Substitutions in a minibinder against an archaeal endonuclease

Target, an archaeal endonuclease (possibly a single domain of it): MAFFVYMLRCSDGSLYTGYTSDLRRRLEEHKNGRGSRYVRSRLPVYLVHVEGFTRRKDAMKREREIKKLSRKQKKRLAGS

Starting minibinder: QIFTREQTERFFEILFAIARERGASKYEPEFEELKAIMLEQGEYPSFDDFMVTIVEKLAKLLKEKGKAESFPAMAPLVAAALKELRRELERQ

Predicted complex (target, then binder):
């Protein structure tokens, strides 16, 4: 089973980080306003970064690491 | 914006270049198989759809070949190629 860490660019230019085992379903949830409260208030959003893992705990650890990065570092991951 | 067959081909040109740059040519056989899988569909509804499809297809391909342990090393190469392609497309 694969796990994904992903980043979305939000309408206000901010970056949201999450992890999921089903990337297509989770992205659809976000885009349709059924995702996190943070994303729901900042639609539309675009997928700008993805990383893959074989274990949930590795994806969870990486998500936490990314959330601690500076704004500049997050922008580099997103390719802006 | 429809993601075209030509853009899929360009994506793989970038991916192979990145793999060679980063000493990851050993993954080229799997990337060739992935290329065939992605080209079979022809077009994608959007860049985001292509991004989601290719990472999910890579994970599935590697699992089917008994190489799931390679996914964490290969996914960043795909992500880098996606970012480079997005930059090229934004300049057009």

All structures and outcomes here are computed predictions, and none has been checked by experiment.

1. How does D48F, in binder helix 3, compare with the starting design, our first baseline? Prediction: It strongly destabilizes the complex. Aspartate forms a salt bridge with target K31 and a hydrogen bond to the backbone of target L47. Phenylalanine can supply neither, which may be why the variant has no reliably modelled binding position.

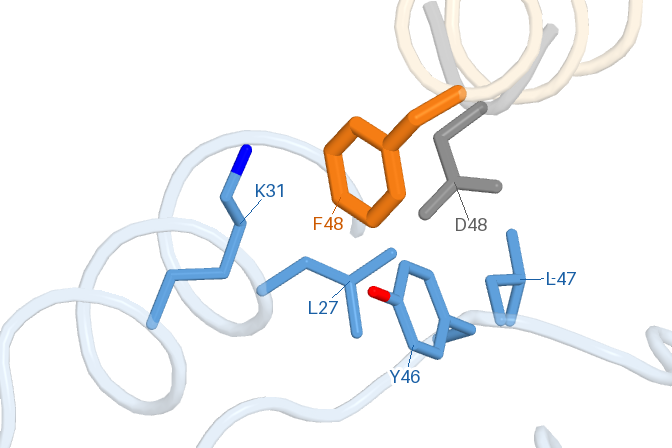
Binder substitution D48F beside target L27, K31, Y46 and L47, with the old side chain gray, the new one orange and target residues blue. Dashes in these pictures mark polar contacts in a single prediction; the text goes by what most predictions agree on, which may be fewer bonds.

2. What happens with M51G in binder helix 3? Prediction: The substitution is harmless, and the baseline stays. Methionine rests against target L47, whereas glycine only grazes it. Binder D48 now leans on L47, perhaps making up the difference.

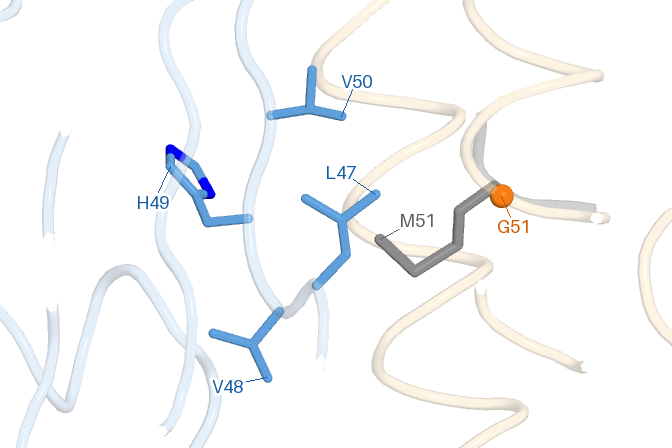
M51G near target L47, V48, H49 and V50.

3. Does F47Q, also in binder helix 3, matter? Prediction: It brings a large gain and becomes the baseline. Neither side chain has a lasting contact with the target, but neighboring binder D48 now nestles against target L27, K31 and Y46. The benefit may be indirect, with the polar replacement letting the helix settle differently.

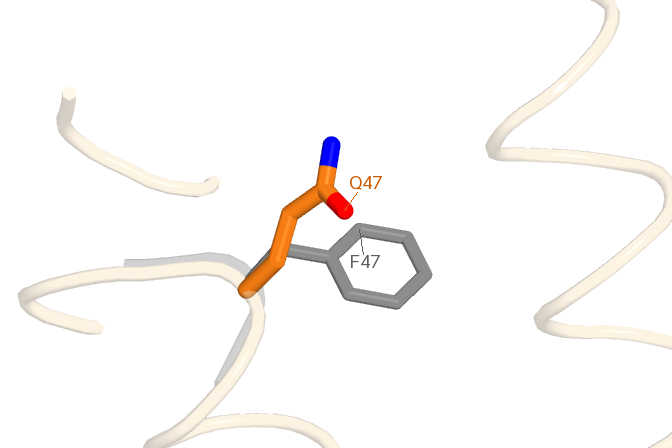
F47Q, with no target residue near enough to show.

4. What does P72E do in binder helix 4? Prediction: It is very harmful and is dropped. Proline lies against target T54. Glutamate touches target F53 and hydrogen-bonds to T54 and its backbone, but brings its negative charge close to target D58. Repulsion may contribute, as may the loss of proline's rigid ring.

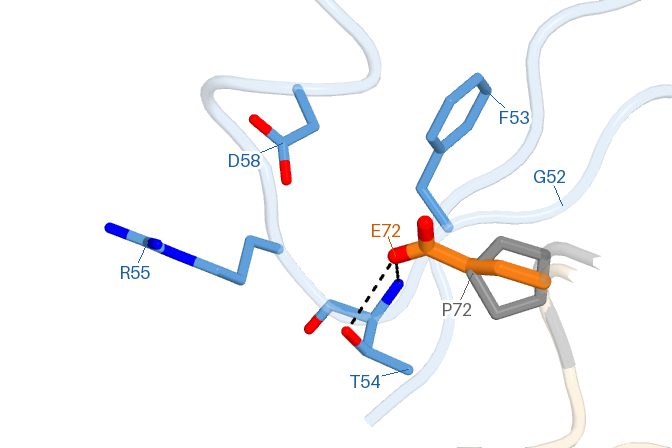
P72E with target F53, T54 and D58.

5. How does A79P in binder helix 4 fare? Prediction: It stabilizes the complex and joins F47Q in the baseline. Alanine only brushes target V50, while proline sits against target H49. Binder M51 and K83 lose their contact and hydrogen bond with H49, respectively, and binder D48 leaves target L27. Proline often strains a helix, but here its compact ring seems to suit the target strand.

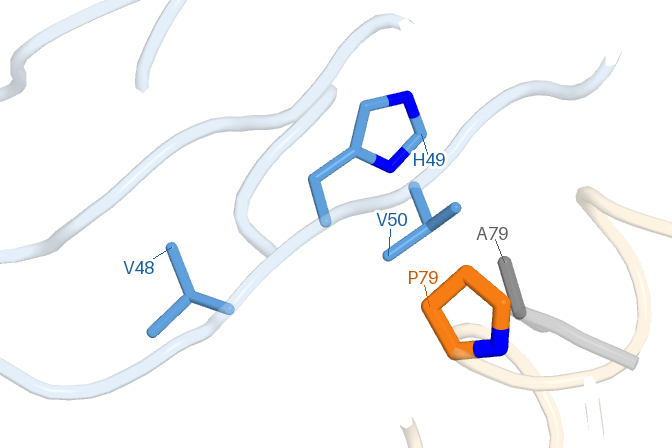
A79P next to target V48, H49 and V50.

6. What follows from M51W in binder helix 3? Prediction: A large loss results, so methionine stays. It touches target L47 and V50, and tryptophan extends this to V48 and H49. However, binder V55, F71 and P72 lose contact with target V50, F53 and G52, respectively. Since glycine was tolerated earlier, excess bulk seems the greater risk here.

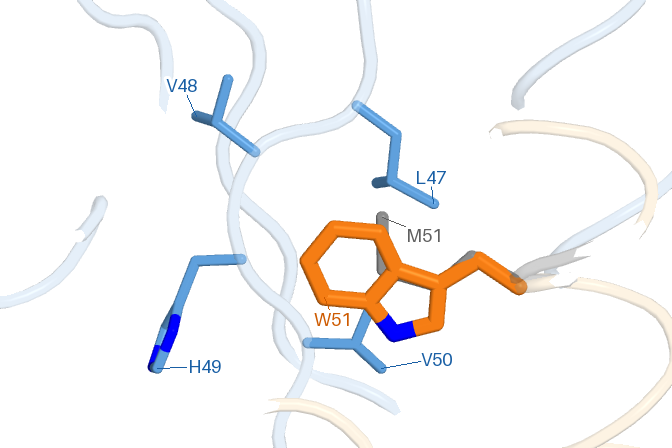
M51W along target L47, V48, H49 and V50.

7. How does P72L in binder helix 4 compare with the baseline? Prediction: The complex is much less stable. Proline, which now rests on target G52, gives way to a leucine against target F53, and binder F71 loses its own contact with F53. Both a charged and a nonpolar replacement fare badly, suggesting that proline's shape or rigidity is what counts.

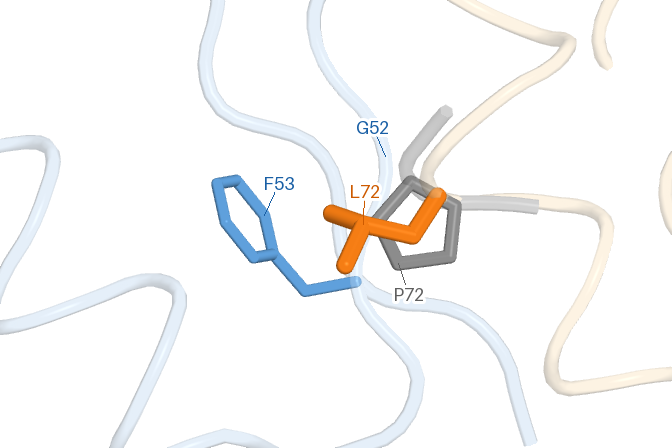
P72L beside target G52 and F53.

8. What is the effect of E56D in binder helix 3? Prediction: There is little change, and glutamate is retained. It forms a salt bridge with target R24 and a hydrogen bond to that residue's backbone, but lies near the like-charged target D22. The shorter aspartate only skims target F4 and R24. Lost attraction and relieved repulsion may roughly cancel.

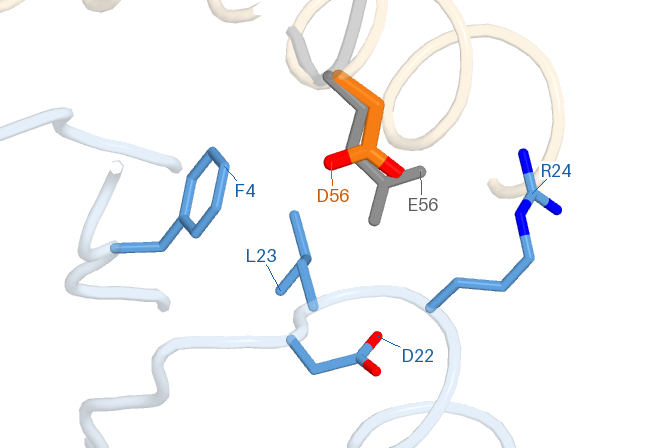
E56D among target F4, D22, L23 and R24.

9. What does P79Y do in binder helix 4? Prediction: It destabilizes the complex severely. Tyrosine trades proline's contact with target H49 for contacts with V50 and E51 and a hydrogen bond to the G52 backbone. Meanwhile, binder V55 leaves target V50, and binder F71 leaves target A2 and F53. The large ring probably disturbs the surrounding fit.

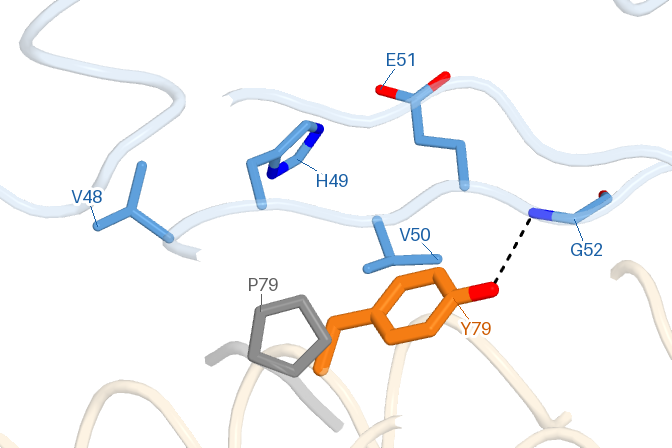
P79Y along the target strand from V48 to G52.

10. How does V55L in binder helix 3 perform? Prediction: It is harmful and is not kept. Valine touches target F4 and V50, leucine only V50. Although binder D48 and E56 gain contact with target L27 and R24, E56 loses its backbone hydrogen bond, binder M51 leaves target V50, and binder F71 leaves target F53. This nonpolar patch appears to prefer valine's shorter shape.

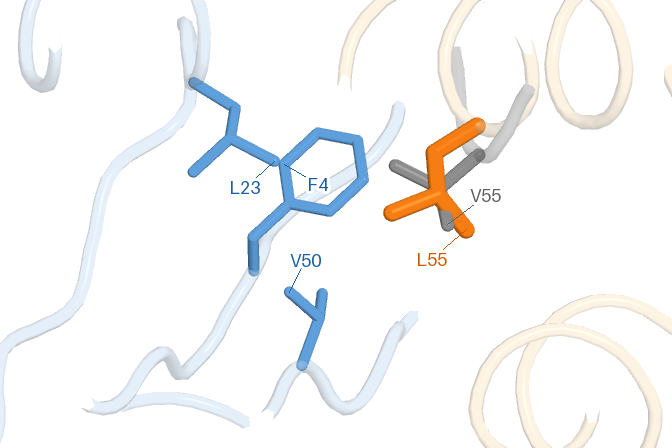
V55L facing target F4, L23 and V50.

11. Does S25G in binder helix 2 make a difference? Prediction: It is neutral, leaving the baseline in place. Neither serine nor glycine makes a persistent contact with the target, so there is apparently little at stake for the interface.

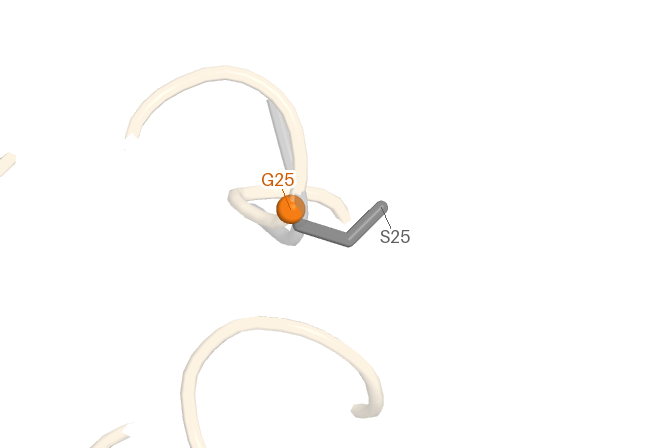
S25G, too far from the target for any of its residues to appear.

12. What comes of V52A in binder helix 3? Prediction: The variant is less stable than the baseline. Both side chains touch target L23 and R24, and binder E56 even gains contacts with target F4 and L23, including a backbone hydrogen bond to L23. The contacts alone do not explain the loss, though alanine may fill the space less well.

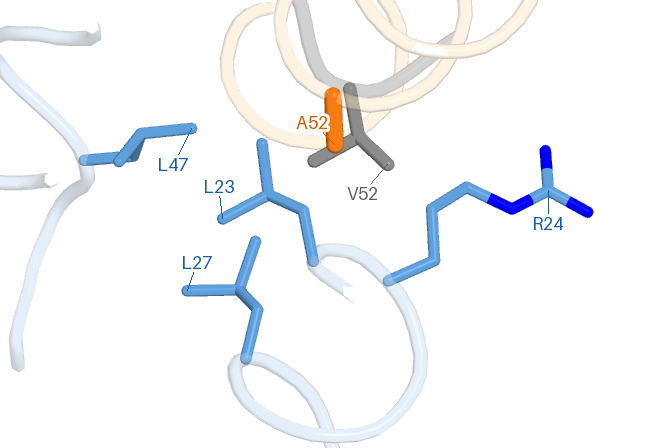
V52A near target L23, R24, L27 and L47.

13. How does V55E in binder helix 3 fare? Prediction: It is a loss, so valine stays. The binder docks differently, and position 55 moves from target F4 and V50 to K31, Y46 and L47. Glutamate forms the K31 salt bridge and L47 backbone hydrogen bond that binder D48 makes in the baseline. A charge presumably fits poorly in the original nonpolar site.

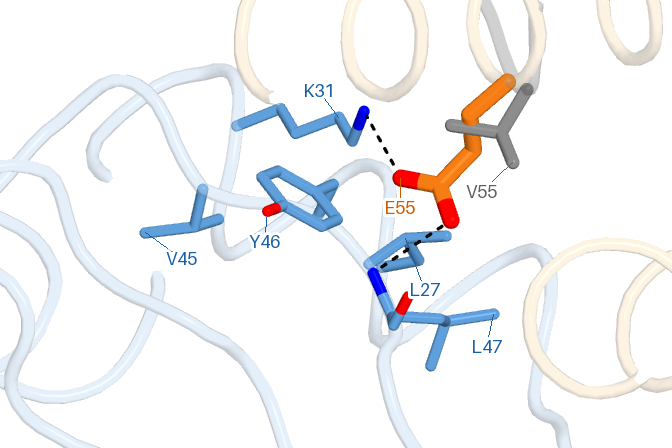
V55E near target K31, Y46 and L47, with the old binder overlaid on the new pose.

14. What happens with E56Y in binder helix 3? Prediction: It weakens the complex and is set aside. Tyrosine lies against target F4 and L23 and hydrogen-bonds to D22 and the L23 backbone. Glutamate's bonds to target R24 disappear, and binder V55 leaves target V50. Aspartate lost those bonds harmlessly, so the ring's bulk or the missing negative charge is a likelier cause.

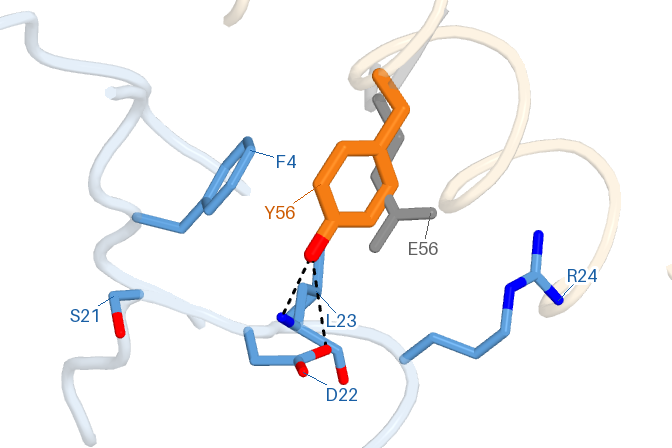
E56Y with target F4, D22, L23 and R24.

15. What is the effect of A75E in binder helix 4? Prediction: It is highly destabilizing. Alanine lightly touches target V50, E51 and G52. Glutamate presses against E51 and G52 and hydrogen-bonds to the G52 backbone, while binder K83 regains its bond to target H49. Yet binder V55, P72 and P79 lose target V50, G52 and H49, respectively, suggesting too little room for the longer side chain.

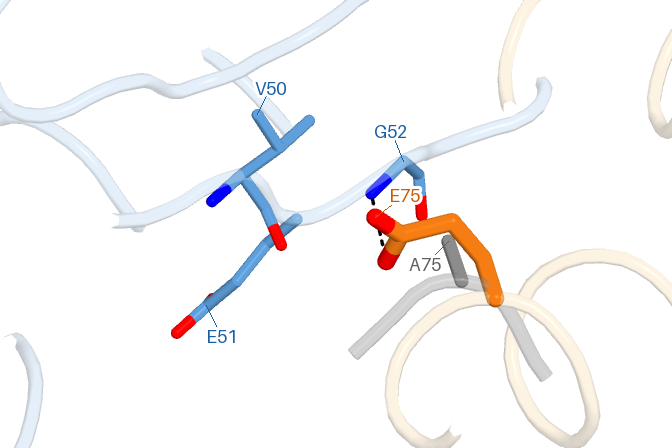
A75E facing target V50, E51 and G52.

16. How does P79L in binder helix 4 compare? Prediction: The loss is large, and proline remains. Leucine keeps the contact with target H49 and adds V50, but binder F71 loses target A2 and F53, and binder P72 loses target G52. As with tyrosine, a bigger side chain seems to unseat its helix neighbors.

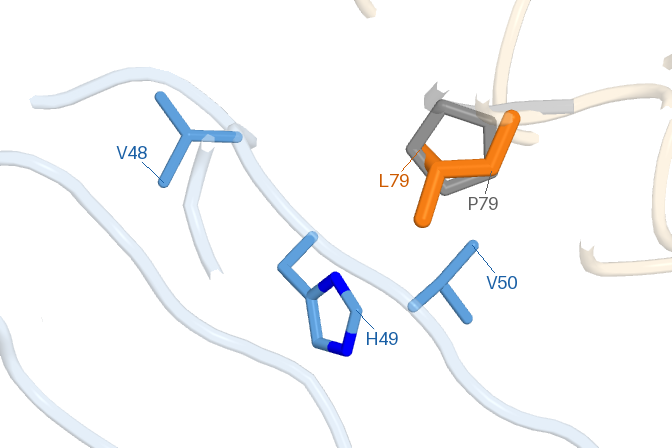
P79L beside target V48, H49 and V50.

17. What does A59V do in binder helix 3? Prediction: It is harmful. Alanine scarcely reaches target A2, whereas valine meets both A2 and F4. Binder K63 gains contact with target M1, and binder E56 leans on target R24 but loses the hydrogen bond to its backbone. Binder F71 also leaves target F53, so the added bulk may shift the helices unfavorably.

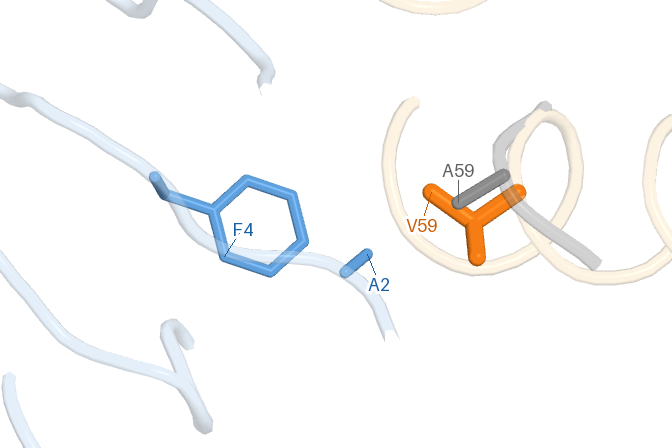
A59V next to target A2 and F4.

18. What follows from P76L in binder helix 4? Prediction: The outcome is essentially unchanged, and the baseline stands. Proline grazes target V50, while leucine rests against target E51. Unlike positions 72 and 79, this site seems able to accommodate leucine.

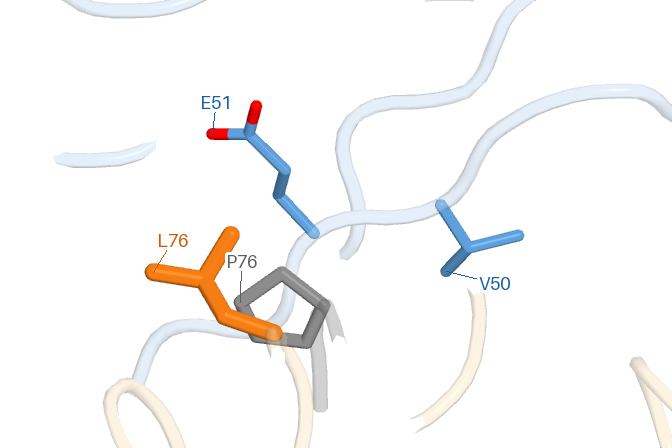
P76L near target V50 and E51.

The best design carries F47Q + A79P and is predicted to form a much more stable complex than the starting design, with a confidently modelled interface.

Final minibinder: QIFTREQTERFFEILFAIARERGASKYEPEFEELKAIMLEQGEYPSQDDFMVTIVEKLAKLLKEKGKAESFPAMAPLVPAALKELRRELERQ

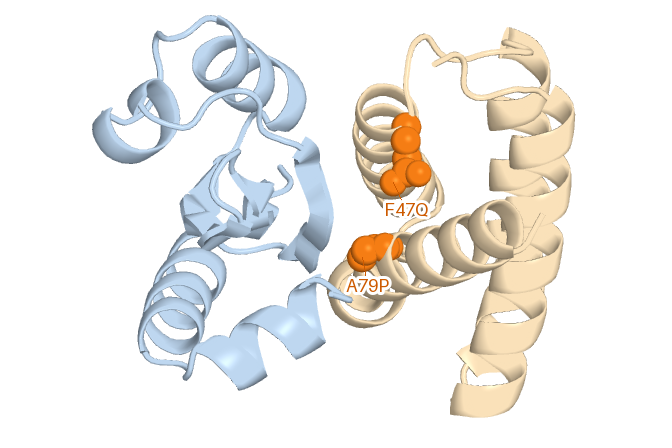
The final complex, with the target pale blue, the binder pale orange and the side chains that differ from the start as orange spheres.

For this target, the predictions favor an acidic anchor beside a snug, largely nonpolar surface. In binder helix 3, D48 pairs with target K31 and the L47 backbone. Valines suit position 52, against target L23 and R24, and position 55, against target F4 and V50. Binder D49, T53 and E56 make polar contacts with target R24, although D49 and T53 were never varied and aspartate serves equally at 56. Glutamine is favored over phenylalanine at binder position 47, despite lacking steady target contact.

In binder helix 4, the predictions favor prolines at 72 and 79, against target G52 and H49. Binder F71, itself never varied, spans target A2, F4, G52 and F53, and loses some of that contact in many of the poorer variants. Binder positions 25 and 76 accept the substitutions tried, and 51 tolerates glycine.

The predictions argue against aromatic rings at binder positions 48, 51, 56 and 79, glutamate at 55, 72 and 75, larger nonpolar side chains at 55, 59, 72 and 79, and shrinking 52 to alanine. Extra contacts at one position often come at the expense of the fit elsewhere.